# Side-chain substitutions in a minibinder against a DUF120 domain-containing protein

The target is a DUF120 domain-containing protein, possibly a single domain of it: MGNFSYWIEKLRDHYLAKTGMILFPGTLNIRLETPYRLPERPMRLEGHEYGGTVSVNLVPCSIFGRPAFILRTDANEQGRGDHPWTIVEVATDIKLRDAFHLQDGDVVEIEVLQRMS

The starting minibinder is: MEVPLSLLDGKPENVAQFYKDYKKGKYKDLEVYMFKDGDKITFMIKVKYKGKEYLIWFTVDKDGNVISVDVFEKQ

Here is the predicted structure of the unmutated complex.
């Protein structure tokens, strides 16, 4: 079971409030050449906001020229989860794999936006 | 943070005026994200207008011209 497909659908309105998007319930997992660490003070969906215990970090990015968000739990950022820092999970308003006909091993580029304020 | 209504119509010329004012420091409390890719810069900003929040994505080229704009209304 993908961690985010169930939770994005269940928490659609919470993610809409954070992102301005109705996220497709699923992520594209991208393996990077080097570890990616989250910036200081990312956008957050805190567990208490939906009556749960898992907090999710959101980082705005661009992929295929489309606005998107990297989603990562505190557990994964702290090294206590099921994904290493070389994996980023990307969500947007469409299913990227289907929309761009992606296969395992395809090379994709992602542009991470840095917080300036 | 208060922004002009014209910013929200997604027209590059209105975003270009916003960007000029931003560079001069007018919007210091605005939540801004930036990515520089070669000579282009992509911004995502969170703004409010009349109690609604918006995400505005725009890209500027090396000359400061706004070459793309996407506006998303927070529901």
């Amino acid at each position: 079971m993908g961690n985010f497909s169930y939770w994005i659908e269940k928490l659609r309105d919470h993610y809409l409030a954070k992102t301005g998007m109705i996220l497709f319930p699923g992520t594209l997992n991208i393996r990077l050449e080097t570890p990616y660490r989250l910036p200081e003070r990312p956008m957050r969906l805190e567990g208490h906001e939906y009556g749960g215990t898992v907090s999710v970090n959101l980082v705005p990015c661009s992929i295929f020229g489309r606005p998107a968000f990297i989603l990562r739990t505190d557990a994964n950022e702290q090294g206590r989860g099921d994904h290493p820092w070389t994996i980023v999970e990307v969500a947007t308003d469409i299913k990227l794999r289907d929309a761009f006909h992606l296969q395992d091993g395809d090379v994709v580029e992602i542009e991470v936006l840095q917080r300036m304020s | 943070m208060e922004v002009p209504l014209s910013l929200l119509d997604g027209k590059p010329e209105n975003v270009a005026q916003f960007y000029k004012d931003y560079k001069k420091g007018k919007y210091k409390d605005l939540e801004v994200y930036m990515f520089k890719d070669g000579d282009k810069i992509t911004f995502m900003i969170k703004v409010k207008y009349k109690g609604k929040e918006y995400l505005i994505w725009f890209t500027v080229d090396k000359d400061g011209n706004v070459i793309s704009v996407d506006v998303f209304e927070k529901q």

All structures and binding effects described here are computed predictions, and none has been measured experimentally.

## Helix 2 and the binder's sheet

Y22A, in the binder's second helix, is disfavored by the calculation. Neither the starting design, which serves as the parent, nor this variant can be placed reliably on the target, so there are no contacts to compare. Cutting a tyrosine back to a methyl group may cost packing within the binder itself.

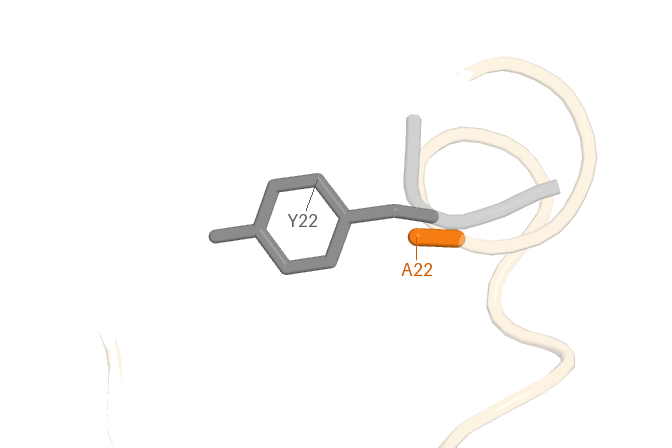
Y22A, with the old binder overlaid on the new pose and no target residue near enough to draw; close-ups show the old side chain in gray, the new one in orange and target residues in blue. In every panel, a dashed line is a polar contact in that particular model; the text goes by what most predictions agree on, which may be fewer bonds.

M34L/F35K, at adjacent positions in strand 1, underperforms in silico. The binding mode remains uncertain. Leucine keeps position 34 hydrophobic, whereas lysine replaces an aromatic ring with a flexible, charged chain. The second change is chemically more drastic, but the pair cannot show which is responsible.

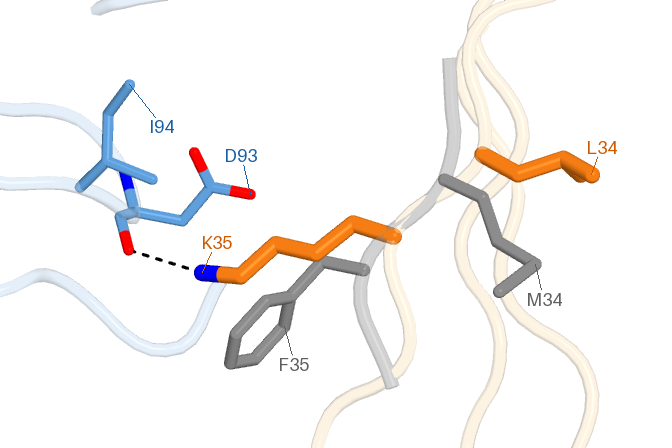
M34L/F35K near target D93 and I94, with the old binder overlaid on the new pose.

With E31K/Y33F/W57F, predicted affinity falls. These substitutions reverse a charge in the loop before strand 1, remove a hydroxyl from that strand and shrink an aromatic side chain in strand 3. Without a dependable model of the complex, the loss cannot be traced to any one of them.

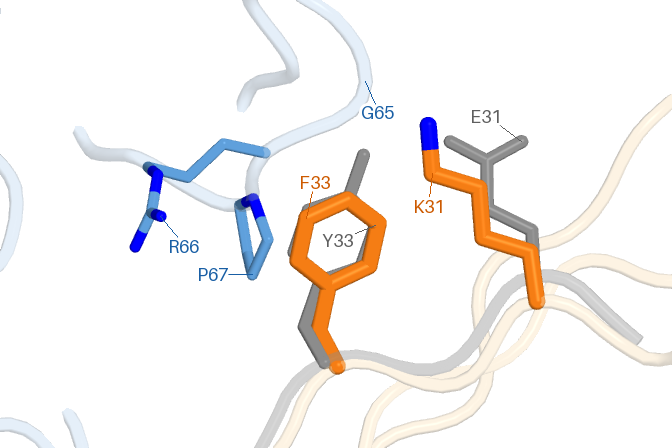
E31K and Y33F beside target G65, R66 and P67, with the old binder superimposed on the new pose.

M44L, in strand 2, is predicted to bind more weakly than the parent. Leucine is about as large as methionine, but it is branched and less able to adapt its shape. That could matter here, although the placement is too uncertain to identify a clash.

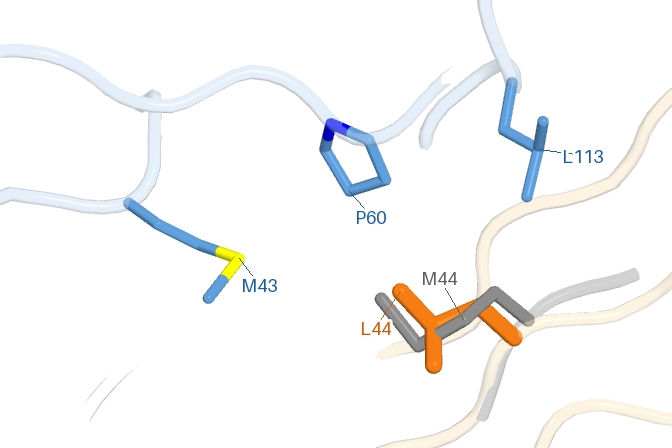
M44L with target M43, P60 and L113.

M44Q/K74R is also disfavored. Glutamine makes the strand 2 position polar, while arginine keeps the positive charge in the binder's C-terminal tail. No trustworthy contacts explain the result. Both replacements of M44 are consistent with a preference for methionine, though here the tail substitution clouds the comparison.

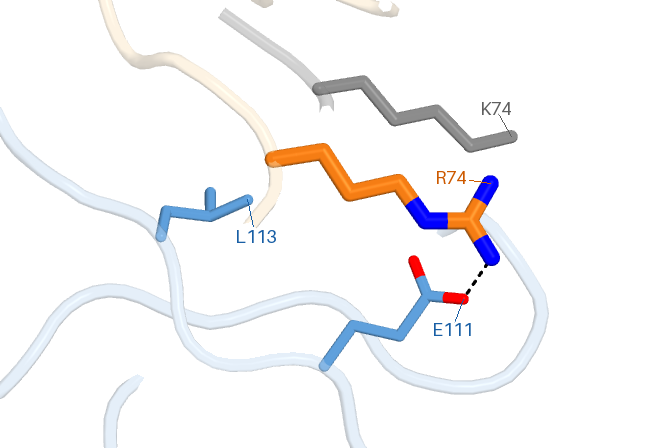
K74R near target E111 and L113, with the old binder laid over the new pose.

## The loop before strand 1 and the sheet's aromatic positions

L30Y lowers predicted affinity. It puts a larger ring with a polar tip in place of an aliphatic side chain in the loop leading into strand 1. The binder still has no well-defined position on the target, so the cause is unresolved.

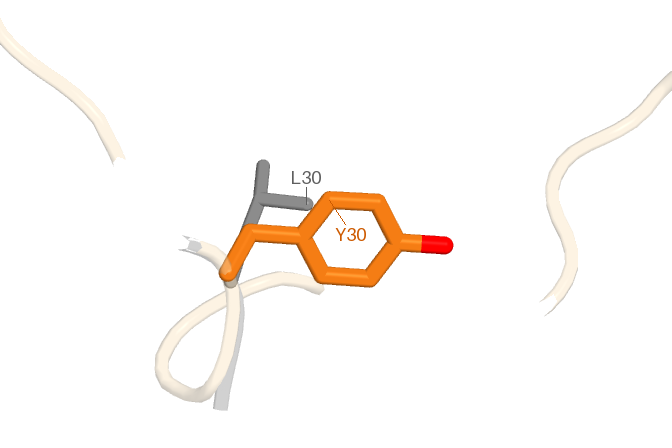
L30Y, with no target residue close enough to show.

W57F/K74R underperforms the parent in silico. Both substitutions have appeared in other combinations, and pairing them yields no reliable complex either. Phenylalanine keeps strand 3 aromatic but offers less surface than tryptophan and lacks its ring NH, so even a conservative-looking change can remove something useful.

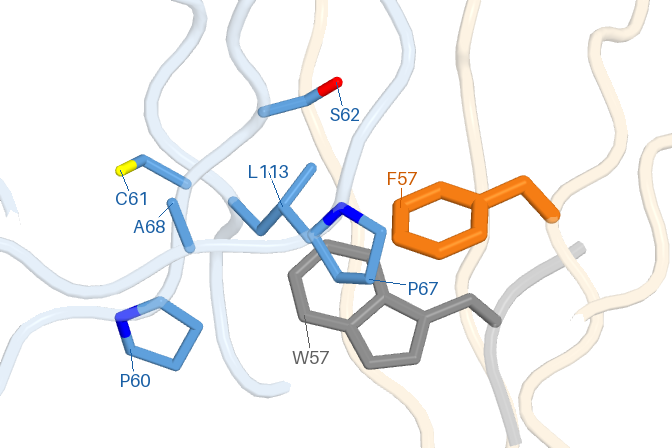
W57F among target P60, C61, S62, P67, A68 and L113.

E31I is disfavored by the calculation. The loop loses a carboxylate and gains a branched hydrocarbon. Because this is a single substitution, it suggests that glutamate suits the position better, but the uncertain pose cannot identify a partner for the charge.

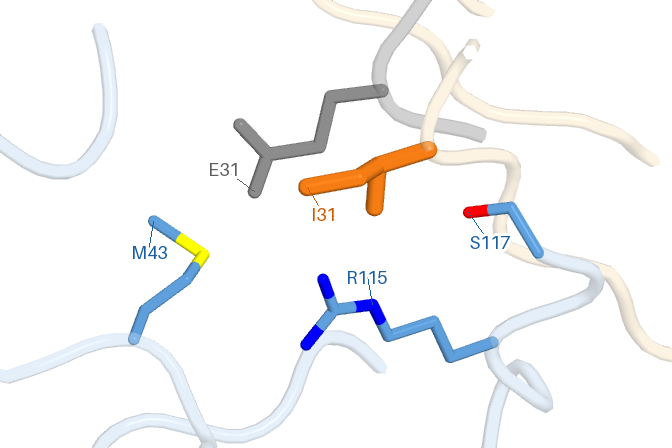
E31I alongside target M43, R115 and S117.

W57Q is predicted to weaken binding. Glutamine can still donate a hydrogen bond, but it gives up the broad, flat face of the indole. A reasonable inference is that this strand 3 position needs the large ring, though there are no firm contacts to confirm it.

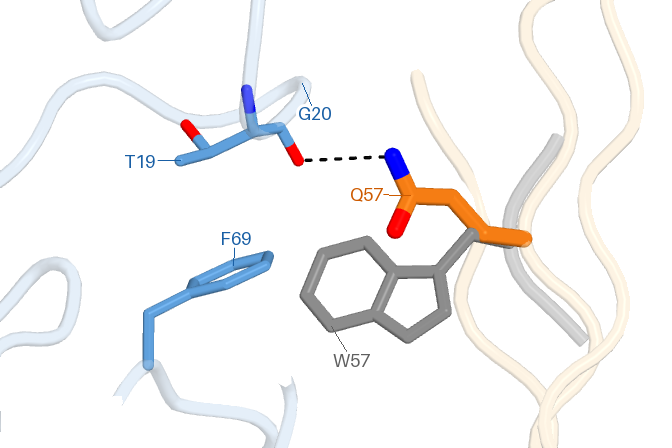
W57Q near target T19, G20 and F69, with the old binder overlaid on the new pose.

With Y33T, predicted affinity falls again. Threonine generally sits well in a β-strand, so poor strand propensity is an unlikely explanation. Loss of aromatic surface is more plausible, with the caveat that neither design docks convincingly.

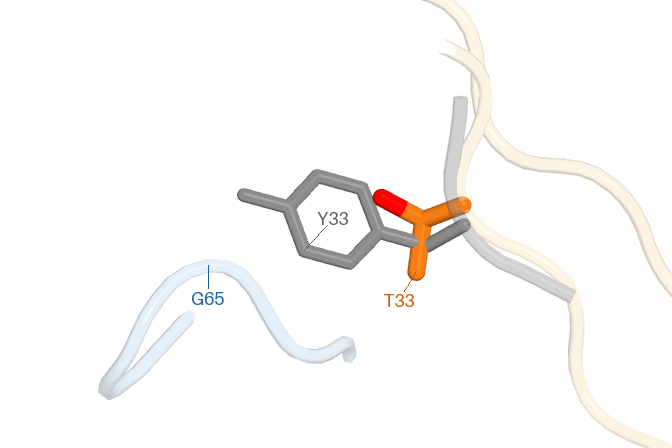
Y33T and target G65, with the old binder superimposed on the new pose.

E31L/Y33L/T42P underperforms in silico, and its binding mode is undetermined. It removes the loop's charge at 31, takes the ring from 33 and introduces proline into strand 2. Proline lacks a backbone NH and often disrupts sheets, but any of the three could contribute.

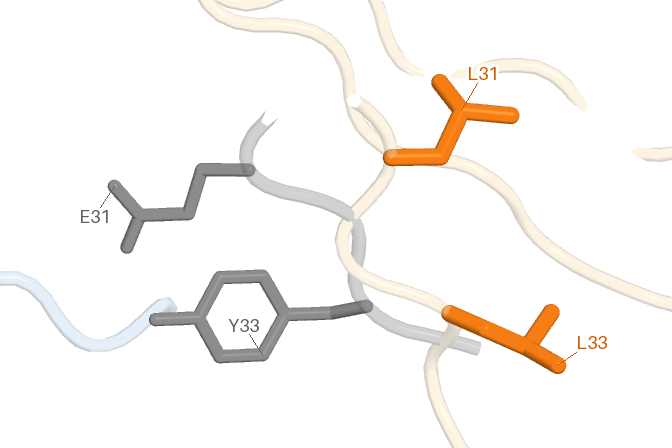
E31L and Y33L, with the old binder laid over the new pose and no target residue within drawing range.

## Strand 4 and the rest of the sheet

F43H/F72N/E73D leaves predicted affinity about unchanged. This variant can, however, be placed on the target. In binder strand 4, N72 rests against target G20 and D73 grazes target L16 and G20, while H43 in strand 2 just reaches target L113. These mostly marginal contacts may bury too little surface to give an advantage. The starting design remains the parent.

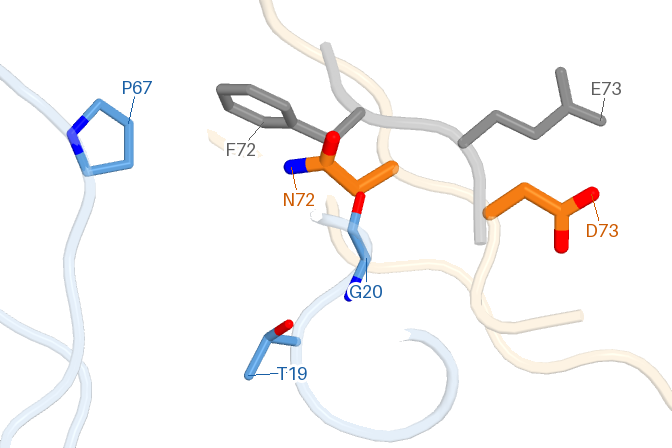
F72N and E73D with target T19, G20 and P67.

M34Y/F72I is predicted to bind more weakly. Strand 1 gains a ring, and strand 4 trades one for a β-branched side chain. As with the parent, no reliable pose emerges, so contacts cannot separate the two effects.

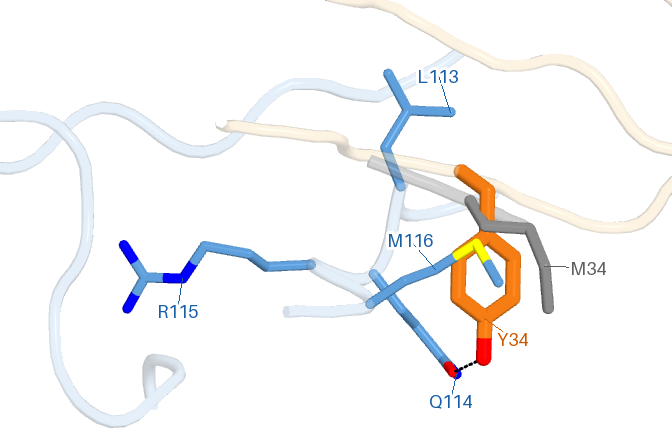
M34Y beside target L113, Q114, R115 and M116.

W57L is disfavored by the calculation, again without a settled complex. Leucine preserves the hydrophobic character that glutamine removed from this strand 3 position, yet both single substitutions lose to tryptophan. This suggests that the indole's size and shape matter beyond simple hydrophobicity.

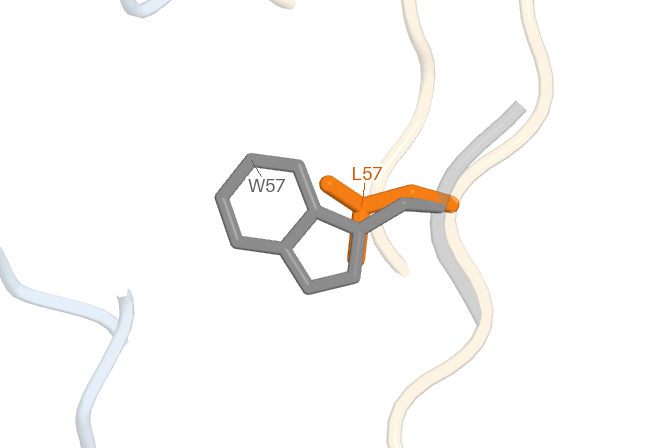
W57L, with the old binder overlaid on the new pose and no target residue near enough to appear.

E31I/Q75D lowers predicted affinity. The variant removes an acidic side chain from the loop before strand 1 and adds one at the C-terminus. There are no dependable contacts to interpret, but E31I is already disfavored alone, and Q75D does not rescue it.

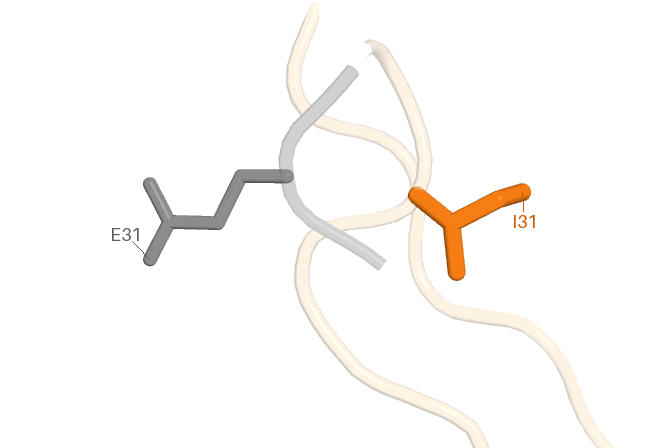
E31I, with the old binder superimposed on the new pose and no target residue close enough to draw.

With Y33W/D37K/F72Y, predicted affinity rises sharply, and this variant becomes the parent. An uncertain placement gives way to a defined interface. In strand 1, binder W33 packs against target P39, P42, P60, L113, Q114 and R115, and binder K37 forms a salt bridge with target E109. In strand 4, binder Y72 lies against target G20, M21 and P67.

Each substitution has a plausible role. Proline rings pack well against aromatic faces, and an indole can cover more of a proline-rich patch than a phenol can. Lysine complements a glutamate that aspartate would tend to repel, and tyrosine retains a ring at 72 while adding a polar edge. Since all three arrive together, the gain belongs to the set.

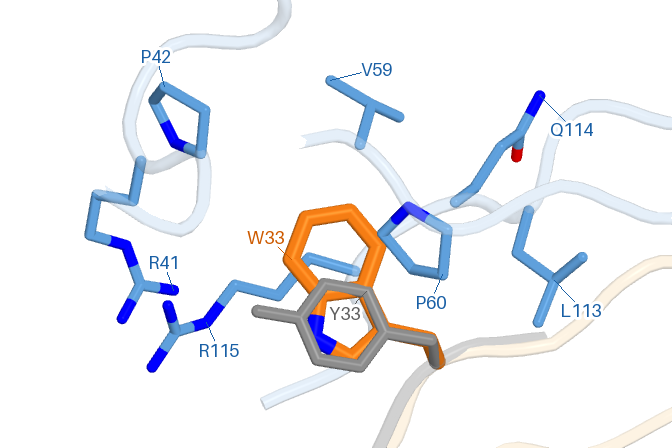
Y33W surrounded by target R41, P42, V59, P60, L113, Q114 and R115.

## Strands 1 and 2 and the C-terminal tail

K37R/M44V/K74R makes the modelled interface deteriorate severely. In the parent, binder K37 pairs with target E109, binder M44 packs against target P60 and F69, and binder K74 leans on target A17 and K18. The variant no longer has a reliable pose and is dropped. Both arginines preserve charge but alter its geometry, while valine may be too short to reach the surface that methionine covers. That would fit the other losses involving position 44, but valine is not tested alone.

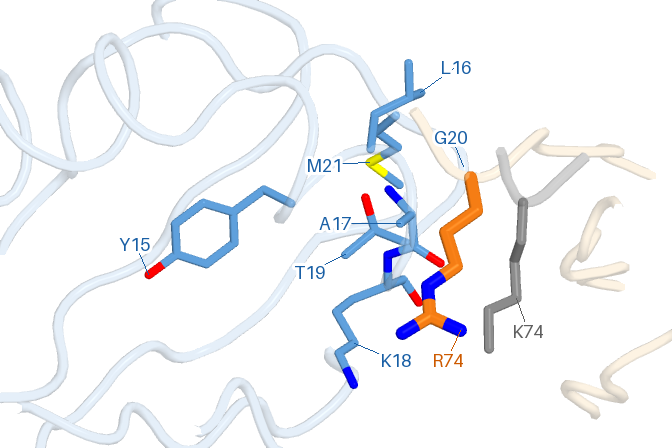
K74R near target residues Y15 through M21, with the variant laid onto the earlier design's pose.

F43Y strongly outperforms the parent in silico and is carried forward. Its own contacts do not explain the size of the gain, since this strand 2 residue only brushes target L113 with or without the hydroxyl. The new interaction lies elsewhere, in a backbone-to-backbone hydrogen bond between binder V32 and target S117. Tyrosine may act indirectly, adjusting the binder's fold or seating so that strand 1 pairs better with the target's terminal strand.

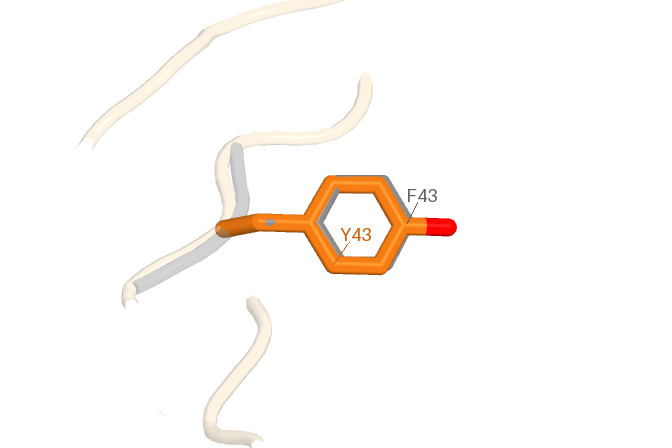
F43Y, with no target residue close enough to be drawn.

F35H/K74A is predicted to bind more tightly, and both substitutions are kept. Binder H35 preserves the packing that phenylalanine made against target E111 and L113 and adds a hydrogen bond to the backbone of target V112. A ring with polar nitrogens seems well suited to this partly polar site. Binder A74 gives up lysine's packing on target A17 and K18 and only skims the stretch from L16 to G20.

Other contacts shift too. Binder Q75 leaves target L16 to pack against target A17 and form a backbone hydrogen bond with it, perhaps because the smaller neighbor lets the tail settle differently. Binder K46 gains contact with target M43, while binder M44 loses contact with target F69. The two substitutions cannot be credited separately.

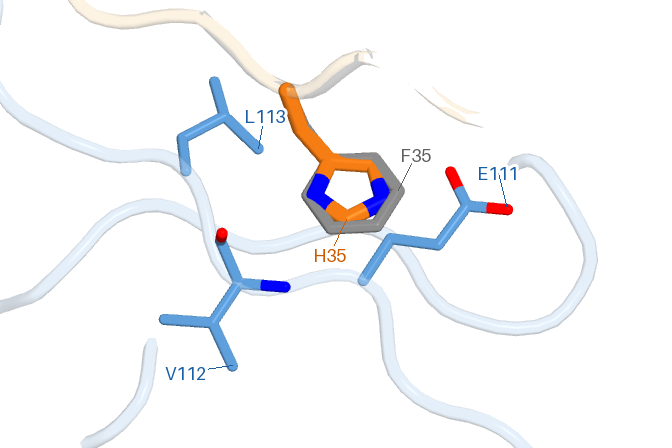
F35H with target E111, V112 and L113.

## The interface as a whole

The best design carries Y33W/F35H/D37K/F43Y/F72Y/K74A. It has a confidently modelled interface and is predicted to bind far more tightly than the starting design.

Its sequence is: MEVPLSLLDGKPENVAQFYKDYKKGKYKDLEVWMHKKGDKITYMIKVKYKGKEYLIWFTVDKDGNVISVDVYEAQ

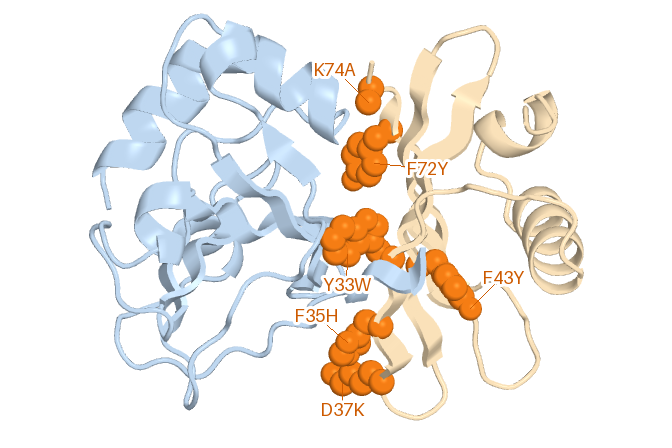
The whole final complex, with the target in pale blue, the binder in pale orange and side chains that differ from the start as orange spheres.

The predictions favor a binder that lays strand 1 along the target's C-terminal strand. Binder V32 makes backbone hydrogen bonds with target M116 and S117, binder M34 does so with target Q114, and the backbone of binder L30 bonds to target S117. The hydrophobic residues at binder positions 32 and 34 also pack against target M116.

Around that pairing, the favored side chains are a large aromatic at 33 for the target's proline-rich patch and a hydrogen-bonding ring at 35. Complementary charges flank them: binder E31 pairs with target R115, and binder K37 with target E109 and E111.

Across the rest of the sheet, the calculation favors broad nonpolar packing. Binder W57 covers target P60, C61, P67, F69 and L113, the flexible binder M44 reaches target P60, and binder Y72 meets target G20, M21 and P67. Tyrosine is strongly preferred to phenylalanine at binder position 43 despite little direct contact, and a small residue at 74 is compatible with the tail bonding to target A17.

The predictions argue against shrinking the binder's aromatics at 22, 33 or 57, replacing M44, putting tyrosine at 30 or exchanging the acid at 31 for a hydrophobic residue. Proline in strand 2 and arginine at 37 or 74 also merit caution, although they appear only in disfavored combinations.